Interviewer: The target is a DUF6894 domain-containing protein from Sphingomonas sp. Leaf357, with this sequence: MPRYFFNIHNDTLTQDYEGREFASLDAAREYAISETRILAAESVRELGHLILDHRIDILTTGHERVATIRFGDVIKIKPHEIGRKS

The starting design is a 78-residue minibinder: SEYERLERALEEYKVALEKGRFDEGAIPELEEFIKNPLLPVSWKNFLKQIVENYKAGSSIEVIYMYVRIALREVQKAQ

The two are predicted to dock like this:
């Protein structure tokens, strides 16, 4: 199974030196999305902010960045519809 | 389990921080957890924040915040 590495870019750089095996890039991306949501949720809960360019980068063993999951990619903000009442 | 071991460590840090203390002896223990392949990368980021904020001389409140975050996440997973 391919091995992927997940480097976190928020208030500090957290490099993933060990990586984790996944059946495909799509599986690795699903893991990264779940982990990115945890990071974003705690930023909102504890700091009261969300920095949309904070991210997890997914790399291969060869150090090639093959995906980037940004906080802005995993959060949808939907305004309340003002004209909805009848 | 590794989750239980981490939880116990974080609980000790939390108690000390509530008394205004954080022992630098915790740093080697946190660095070992950061290298543990069984932990989710989001948790390792929270642990790294404890280490980096301690080294940067950040307030006890900031260090305490990341200890609480990590403790909440490990407790949720069990």
């Amino acid at each position: 199974m391919p091995r992927y590495f997940f480097n976190i870019h928020n208030d500090t750089l957290t490099q993933d030196y060990e990586g984790r095996e996944f059946a495909s890039l799509d599986a690795a991306r699903e893991y990264a999305i779940s982990e990115t949501r945890i990071l974003a949720a705690e930023s909102v809960r504890e700091l009261g902010h969300l920095i949309l360019d904070h991210r997890i980068d997914i790399l291969t063993t060869g150090h090639e960045r093959v995906a980037t999951i940004r906080f802005g990619d995993v959060i949808k903000i939907k305004p309340h519809e003002i004209g909805r009442k009848s | 389990s590794e989750y239980e071991r981490l939880e116990r460590a974080l609980e000790e840090y939390k108690v000390a921080l509530e008394k205004g203390r954080f022992d630098e002896g915790a740093i080697p223990e946190l660095e070992e957890f950061i290298k543990n392949p069984l932990l989710p990368v989001s948790w390792k980021n929270f642990l790294k924040q404890i280490v980096e904020n301690y080294k940067a001389g950040s307030s006890i409140e900031v260090i305490y915040m990341y200890v609480r975050i990590a403790l909440r996440e490990v407790q949720k997973a069990q």

How does it sit?

Designer: It rests mainly on its third and fourth helices. From the third, Val41 packs against the target's Phe6, Ile8, Tyr31 and Glu35, while Ser42, Asn45 and Phe46 gather around target Leu39. The fourth lies along the target's Glu42 and Glu46. All these structures and binding changes are computed predictions, not measurements.

Interviewer: Is the binder worse with serine in place of its Asn36?

Designer: No, predicted binding is about the same. Neither side chain makes steady target contact from this loop, and the starting design remains the running best.

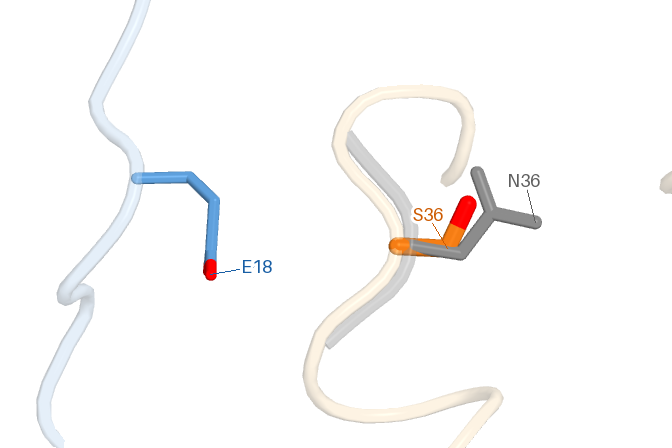
Serine in place of Asn36 near target Glu18, with the old side chain gray, the new one orange and target residues blue. Each close-up shows one of several predicted models, with close polar atoms joined by dashes; the discussion ignores those that don't recur across predictions.

Interviewer: Is lysine in place of Gln75 worth it?

Designer: Probably, yes: a gain in binding is predicted. Neither residue holds a contact with the target from this spot on the fourth helix, so contacts don't explain it. This becomes the running best.

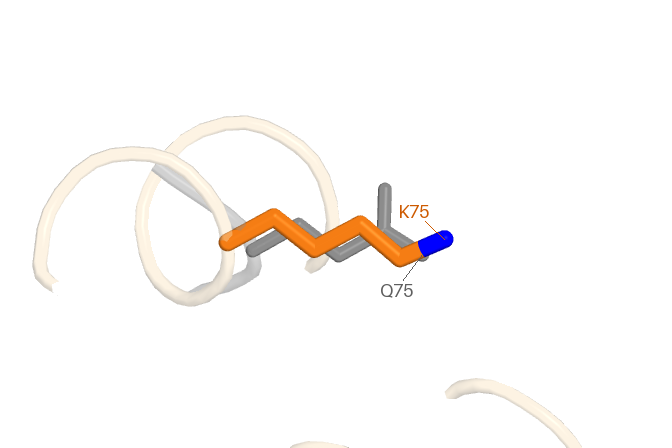
Lysine in place of Gln75, with no target residue close enough to draw.

Interviewer: Would you expect leucine in place of Ile69 to destabilise the complex?

Designer: Yes, severely. Ile69 packs against target Glu42 and Glu46, and with leucine no reliable binding arrangement emerges. The two are equally large, so the fit may depend on isoleucine's branch near the backbone.

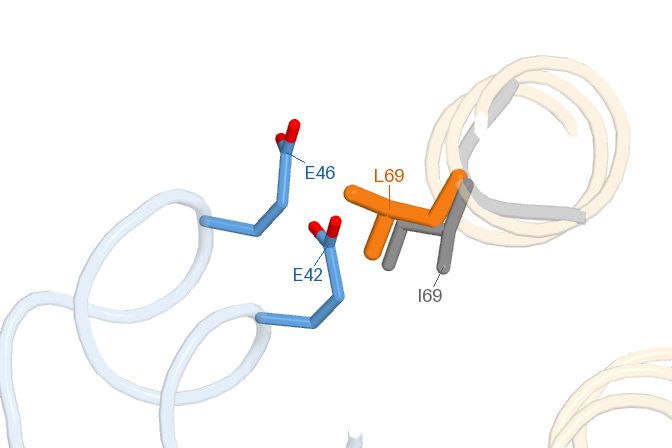
Leucine in place of Ile69, overlaid on the earlier pose beside target Glu42 and Glu46.

Interviewer: How does valine in place of the binder's Leu39 affect the favourability of binding?

Designer: It is predicted to go down. The leucine's backbone hydrogen-bonds to target Arg20, which valine only grazes. Since that bond uses the backbone, the side chain probably matters by shaping the loop.

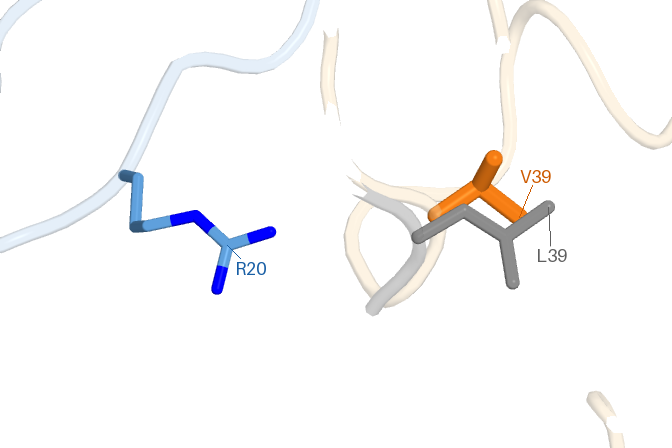
Valine in place of binder Leu39, beside target Arg20.

Interviewer: How does binding change with tyrosine in place of binder Leu39, glutamate in place of Val41 and glutamine in place of Lys48?

Designer: It erodes sharply in the prediction, and the binder's placement becomes uncertain. Glutamate would push a charge into Val41's largely hydrophobic site, beside target Glu35. That is my suspect, though the loop's bond to Arg20 and Lys48's light contact with target Thr12 to Thr14 are also at stake.

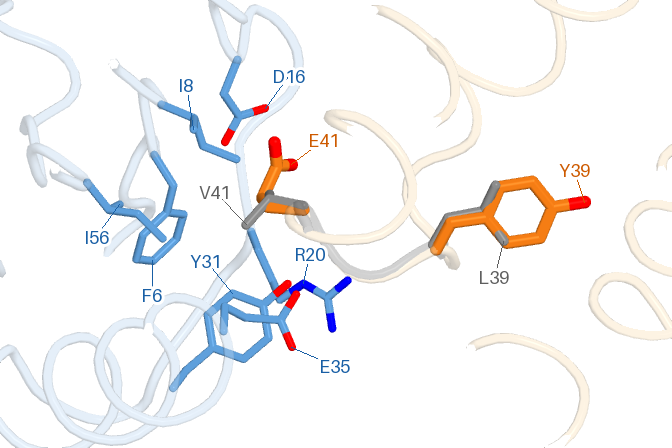
Glutamate in place of Val41 and tyrosine in place of Leu39, overlaid on the earlier pose near target Phe6, Ile8, Arg20, Tyr31 and Glu35.

Interviewer: With alanine in place of Lys35, glutamine in place of Arg72 and methionine in place of Glu73, would binding suffer?

Designer: Yes, it is predicted to suffer badly, with no dependable docking. Lys35 only brushes target Glu18, and Glu73 packs against target Ile38. Arg72 forms salt bridges with target Glu42 and Glu46, so losing its charge seems the likeliest cause, though nothing isolates it.

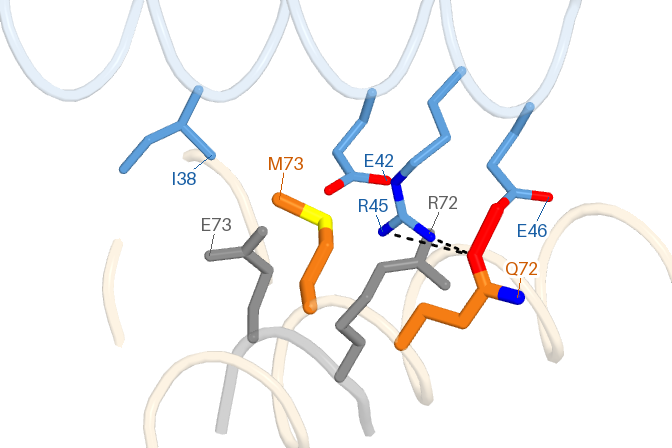
Glutamine in place of Arg72 and methionine in place of Glu73, near target Ile38, Glu42, Arg45 and Glu46.

Interviewer: Is arginine in place of Lys35 worse than the running best?

Designer: No, it is expected to bind about equally. It keeps the positive charge and the same glancing contact with target Glu18. Lysine stays.

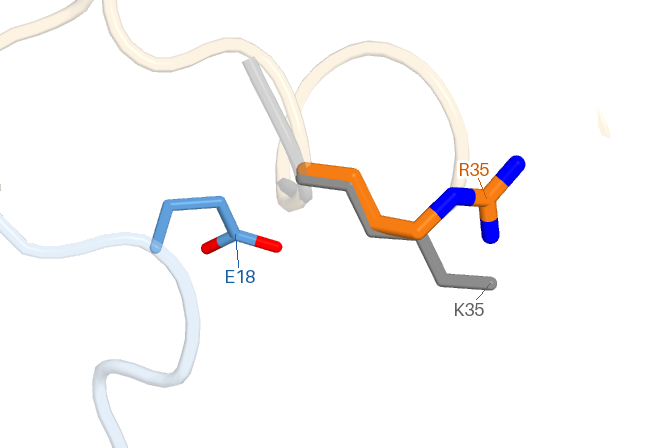
Arginine in place of Lys35, beside target Glu18.

Interviewer: What about glutamine in place of Lys35, arginine in place of Pro37 and methionine in place of Tyr66? Worth it?

Designer: Probably not; predicted binding falls steeply, leaving no trustworthy pose. Pro37 rests against target Glu18 and may stiffen its loop, while Tyr66 skims target Asp11 and Leu47. Such modest contacts don't identify a culprit.

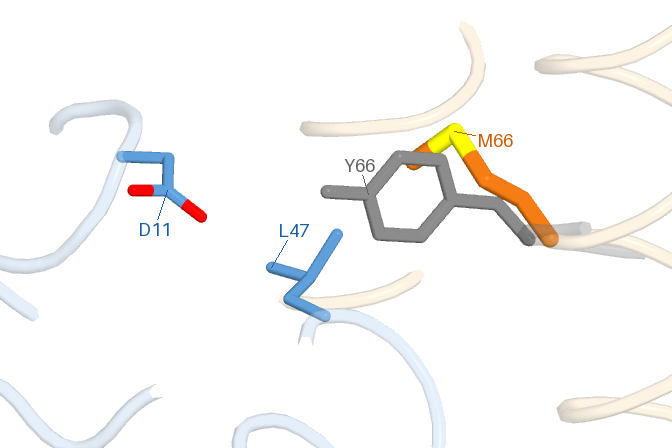
Methionine in place of Tyr66, overlaid on the earlier pose near target Asp11 and Leu47.

Interviewer: Would alanine in place of binder Leu39, tyrosine in place of Lys44 and glutamate in place of Asn45 destabilise the complex?

Designer: Yes, the model predicts a large loss and cannot place the binder with confidence. Asn45 hydrogen-bonds to target Asn10 and Thr14 and packs against target Ile8 and Leu39, a sheltered setting that may reject a charge. Trimming the loop's leucine or adding bulk at Lys44, which grazes Thr14, could also contribute.

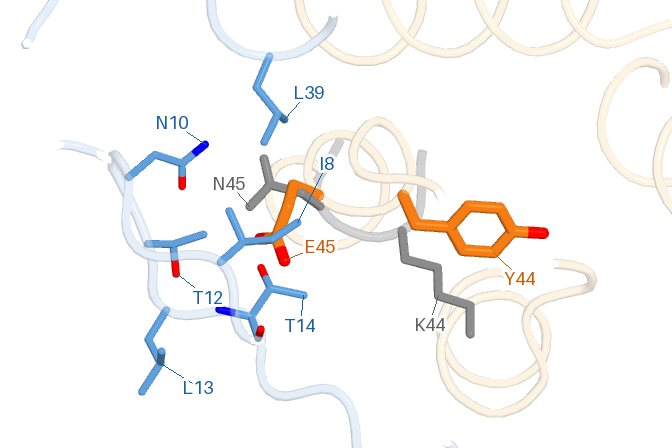
Glutamate in place of Asn45 and tyrosine in place of Lys44, overlaid on the earlier pose near target Ile8, Asn10, Thr14 and Leu39.

Interviewer: What does isoleucine in place of Phe46 do to the favourability of binding?

Designer: Computed favourability drops a long way, and no convincing complex forms. Phe46 covers target Ile38, Leu39 and Glu42. A smaller, branched side chain presumably cannot stand in for that flat ring.

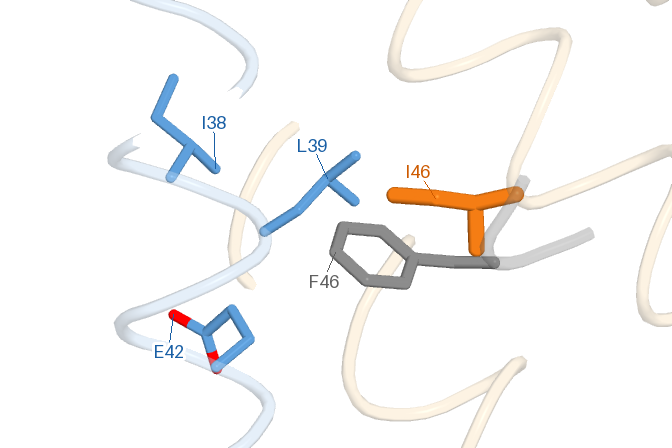
Isoleucine in place of Phe46, near target Ile38, Leu39 and Glu42.

Interviewer: Briefly, how does histidine in place of Asn45 change binding?

Designer: It boosts predicted binding and becomes the running best. Histidine keeps the hydrogen bonds to target Asn10 and Thr14 and the packing against target Ile8 and Leu39, and adds packing on Thr14. Its polar ring seems to suit this mixed site.

Elsewhere, Lys44 gains a salt bridge to target Glu18, and Gln49 trades packing on target Thr12 for a hydrogen bond. The loop's bond to target Arg20 goes, as does Ser42's packing on target Glu35.

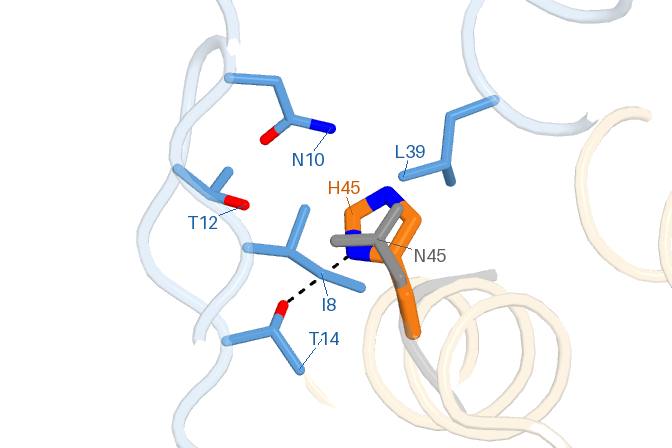
Histidine in place of Asn45, among target Ile8, Asn10, Thr12, Thr14 and Leu39.

Interviewer: With glutamate in place of Pro40, would binding suffer?

Designer: Yes, greatly, in a prediction that leaves the pose unresolved. Pro40 lies lightly against target Arg20, Tyr31 and Glu35. Glutamate might repel Glu35, or loosen the loop leading into Val41.

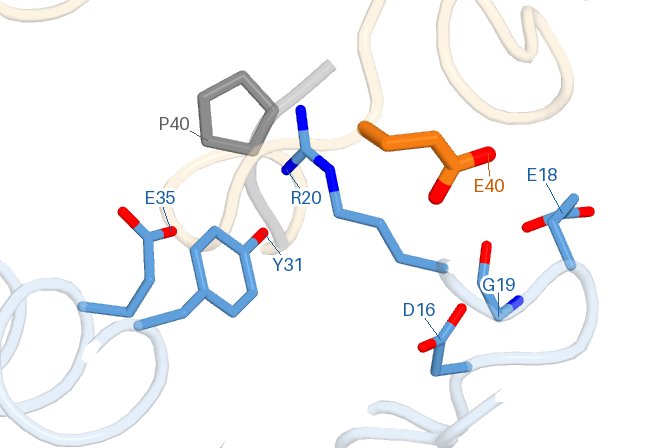
Glutamate in place of Pro40, overlaid on the earlier pose near target Arg20, Tyr31 and Glu35.

Interviewer: Is the binder worse with leucine in place of Tyr3, tyrosine in place of Phe46 and tryptophan in place of Glu73?

Designer: No, it is predicted to bind better, and all three carry into the running best. Position 3 has no steady target contact either way. Tyr46 keeps a ring against target Leu39 and Glu42 but leaves Ile38. Trp73 packs on Ile38 and Glu42 and hydrogen-bonds to the latter, where Glu73 put like charges together.

Relieving that repulsion may help, but no single substitution can take the credit. Meanwhile, His45's packing on target Thr14 and Gln49's bond to target Thr12 are lost.

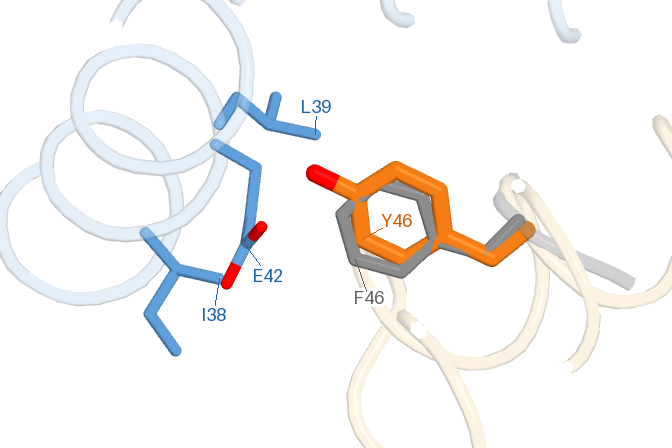
Tyrosine in place of Phe46, near target Ile38, Leu39 and Glu42.

Interviewer: Are methionine in place of Lys44, aspartate in place of Lys48 and glutamate in place of Arg72 worthwhile?

Designer: Probably not; a large fall in binding is predicted. Met44 packs on target Thr14 and Asp16 but gives up the Glu18 salt bridge. Asp48 hydrogen-bonds to Thr14 instead of the target's Gln15 backbone. Glu72 pairs with target Arg45 but forfeits the bridges to Glu42 and Glu46.

The binder's loop gains backbone bonds to target Arg20, while Trp73 loses its bond to Glu42 and Ser42 and His45 shed some packing. Removing three positive charges and adding two negative ones probably suits this acidic surface poorly.

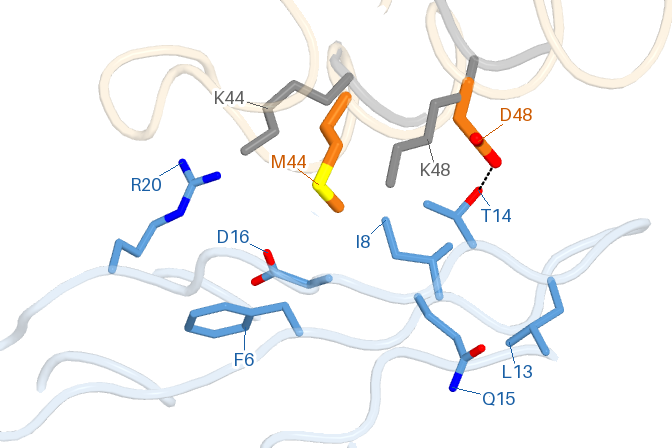
Methionine in place of Lys44 and aspartate in place of Lys48, near target Thr14, Gln15, Asp16 and Arg20.

Interviewer: Would you expect aspartate in place of His45 to destabilise the complex?

Designer: Yes, heavily, and the modelled pose becomes unreliable. Histidine and the similarly sized asparagine both bond to target Asn10 and Thr14, so aspartate's likely problem is its charge beside target Ile8 and Leu39. That fits the earlier design with glutamate here.

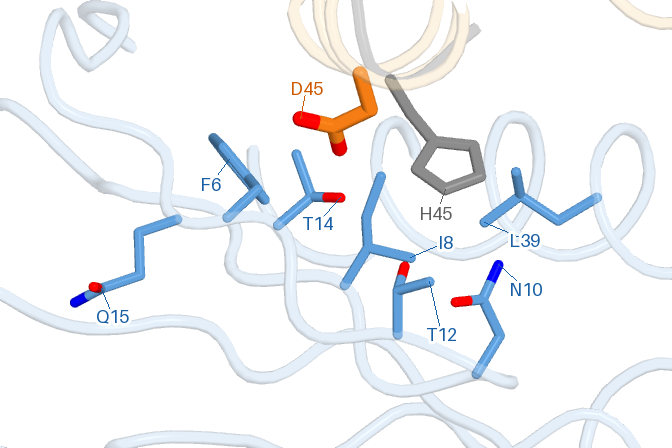
Aspartate in place of His45, overlaid on the earlier pose near target Ile8, Asn10, Thr14 and Leu39.

Interviewer: How is the favourability of binding affected by glycine in place of Lys35?

Designer: It is essentially unaffected in the prediction, and lysine stays. Glycine still grazes target Glu18. This suggests that the two earlier triple substitutions involving Lys35 suffer from their other changes.

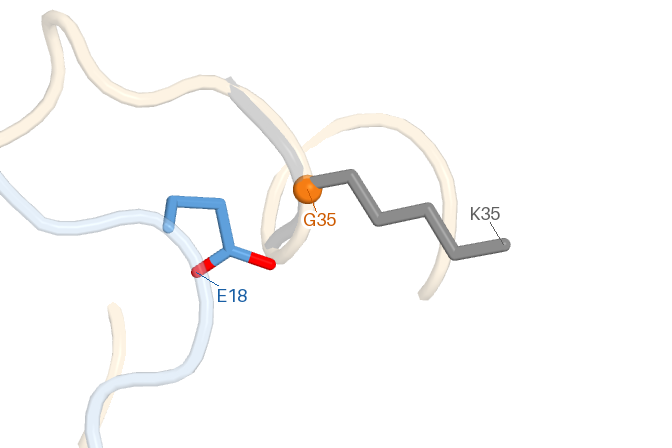
Glycine in place of Lys35, beside target Glu18.

Interviewer: And how does leucine in place of Trp73 change binding?

Designer: It leaves predicted binding about as it is, so tryptophan stays. Leucine keeps the packing on target Ile38 but loses both packing and the hydrogen bond with Glu42, which therefore look dispensable here.

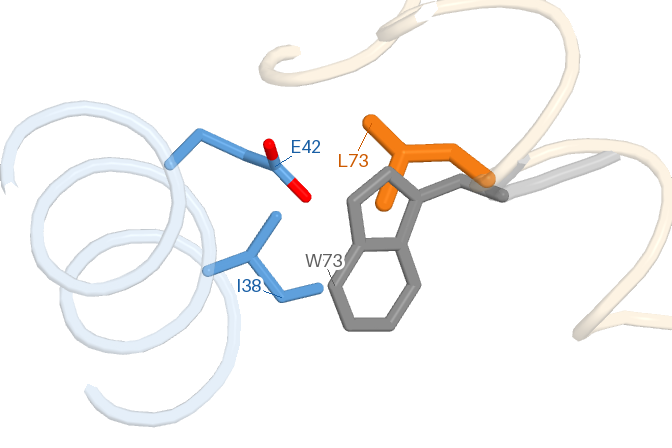
Leucine in place of Trp73, near target Ile38 and Glu42.

Interviewer: Which design is best overall?

Designer: The one carrying Leu3, His45, Tyr46, Trp73 and Lys75. It is predicted to bind far better than the start, with a confidently modelled interface. Its sequence is: SELERLERALEEYKVALEKGRFDEGAIPELEEFIKNPLLPVSWKHYLKQIVENYKAGSSIEVIYMYVRIALRWVKKAQ

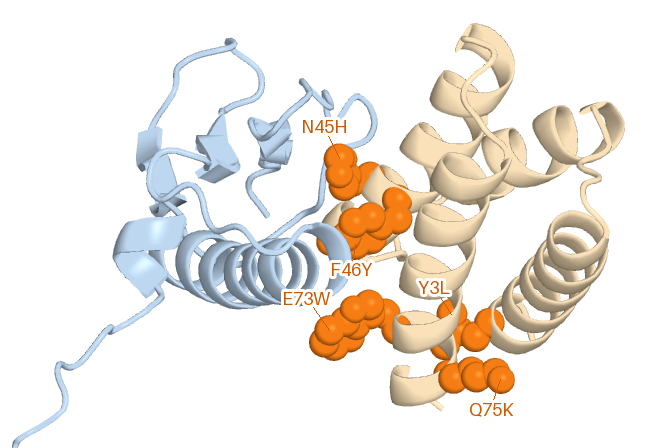
The final complex, with the target pale blue, the binder pale orange and the side chains that differ from the start as orange spheres.

Interviewer: So what does this target want from a binder?

Designer: On the third helix, the predictions favor hydrophobic Val41 against target Phe6 and Tyr31, with Ser42 bonding to target Glu35. They favor histidine at 45 to reach target Asn10 and Thr14, and an aromatic ring at 46 over target Leu39. On the fourth, they favor Ile69 and a hydrophobic residue at 73 against target Ile38, with Met65 resting on target Glu46 and Leu47.

Positive side chains appear to suit the target's acids: Lys44 for Glu18, Arg68 for Glu46, and Arg72 for both Glu42 and Glu46. The predictions argue against acidic residues at binder positions 40 and 45, and less directly at 41 and 72. They also disfavor conservative-looking swaps: valine at 39, isoleucine at 46 and leucine at 69.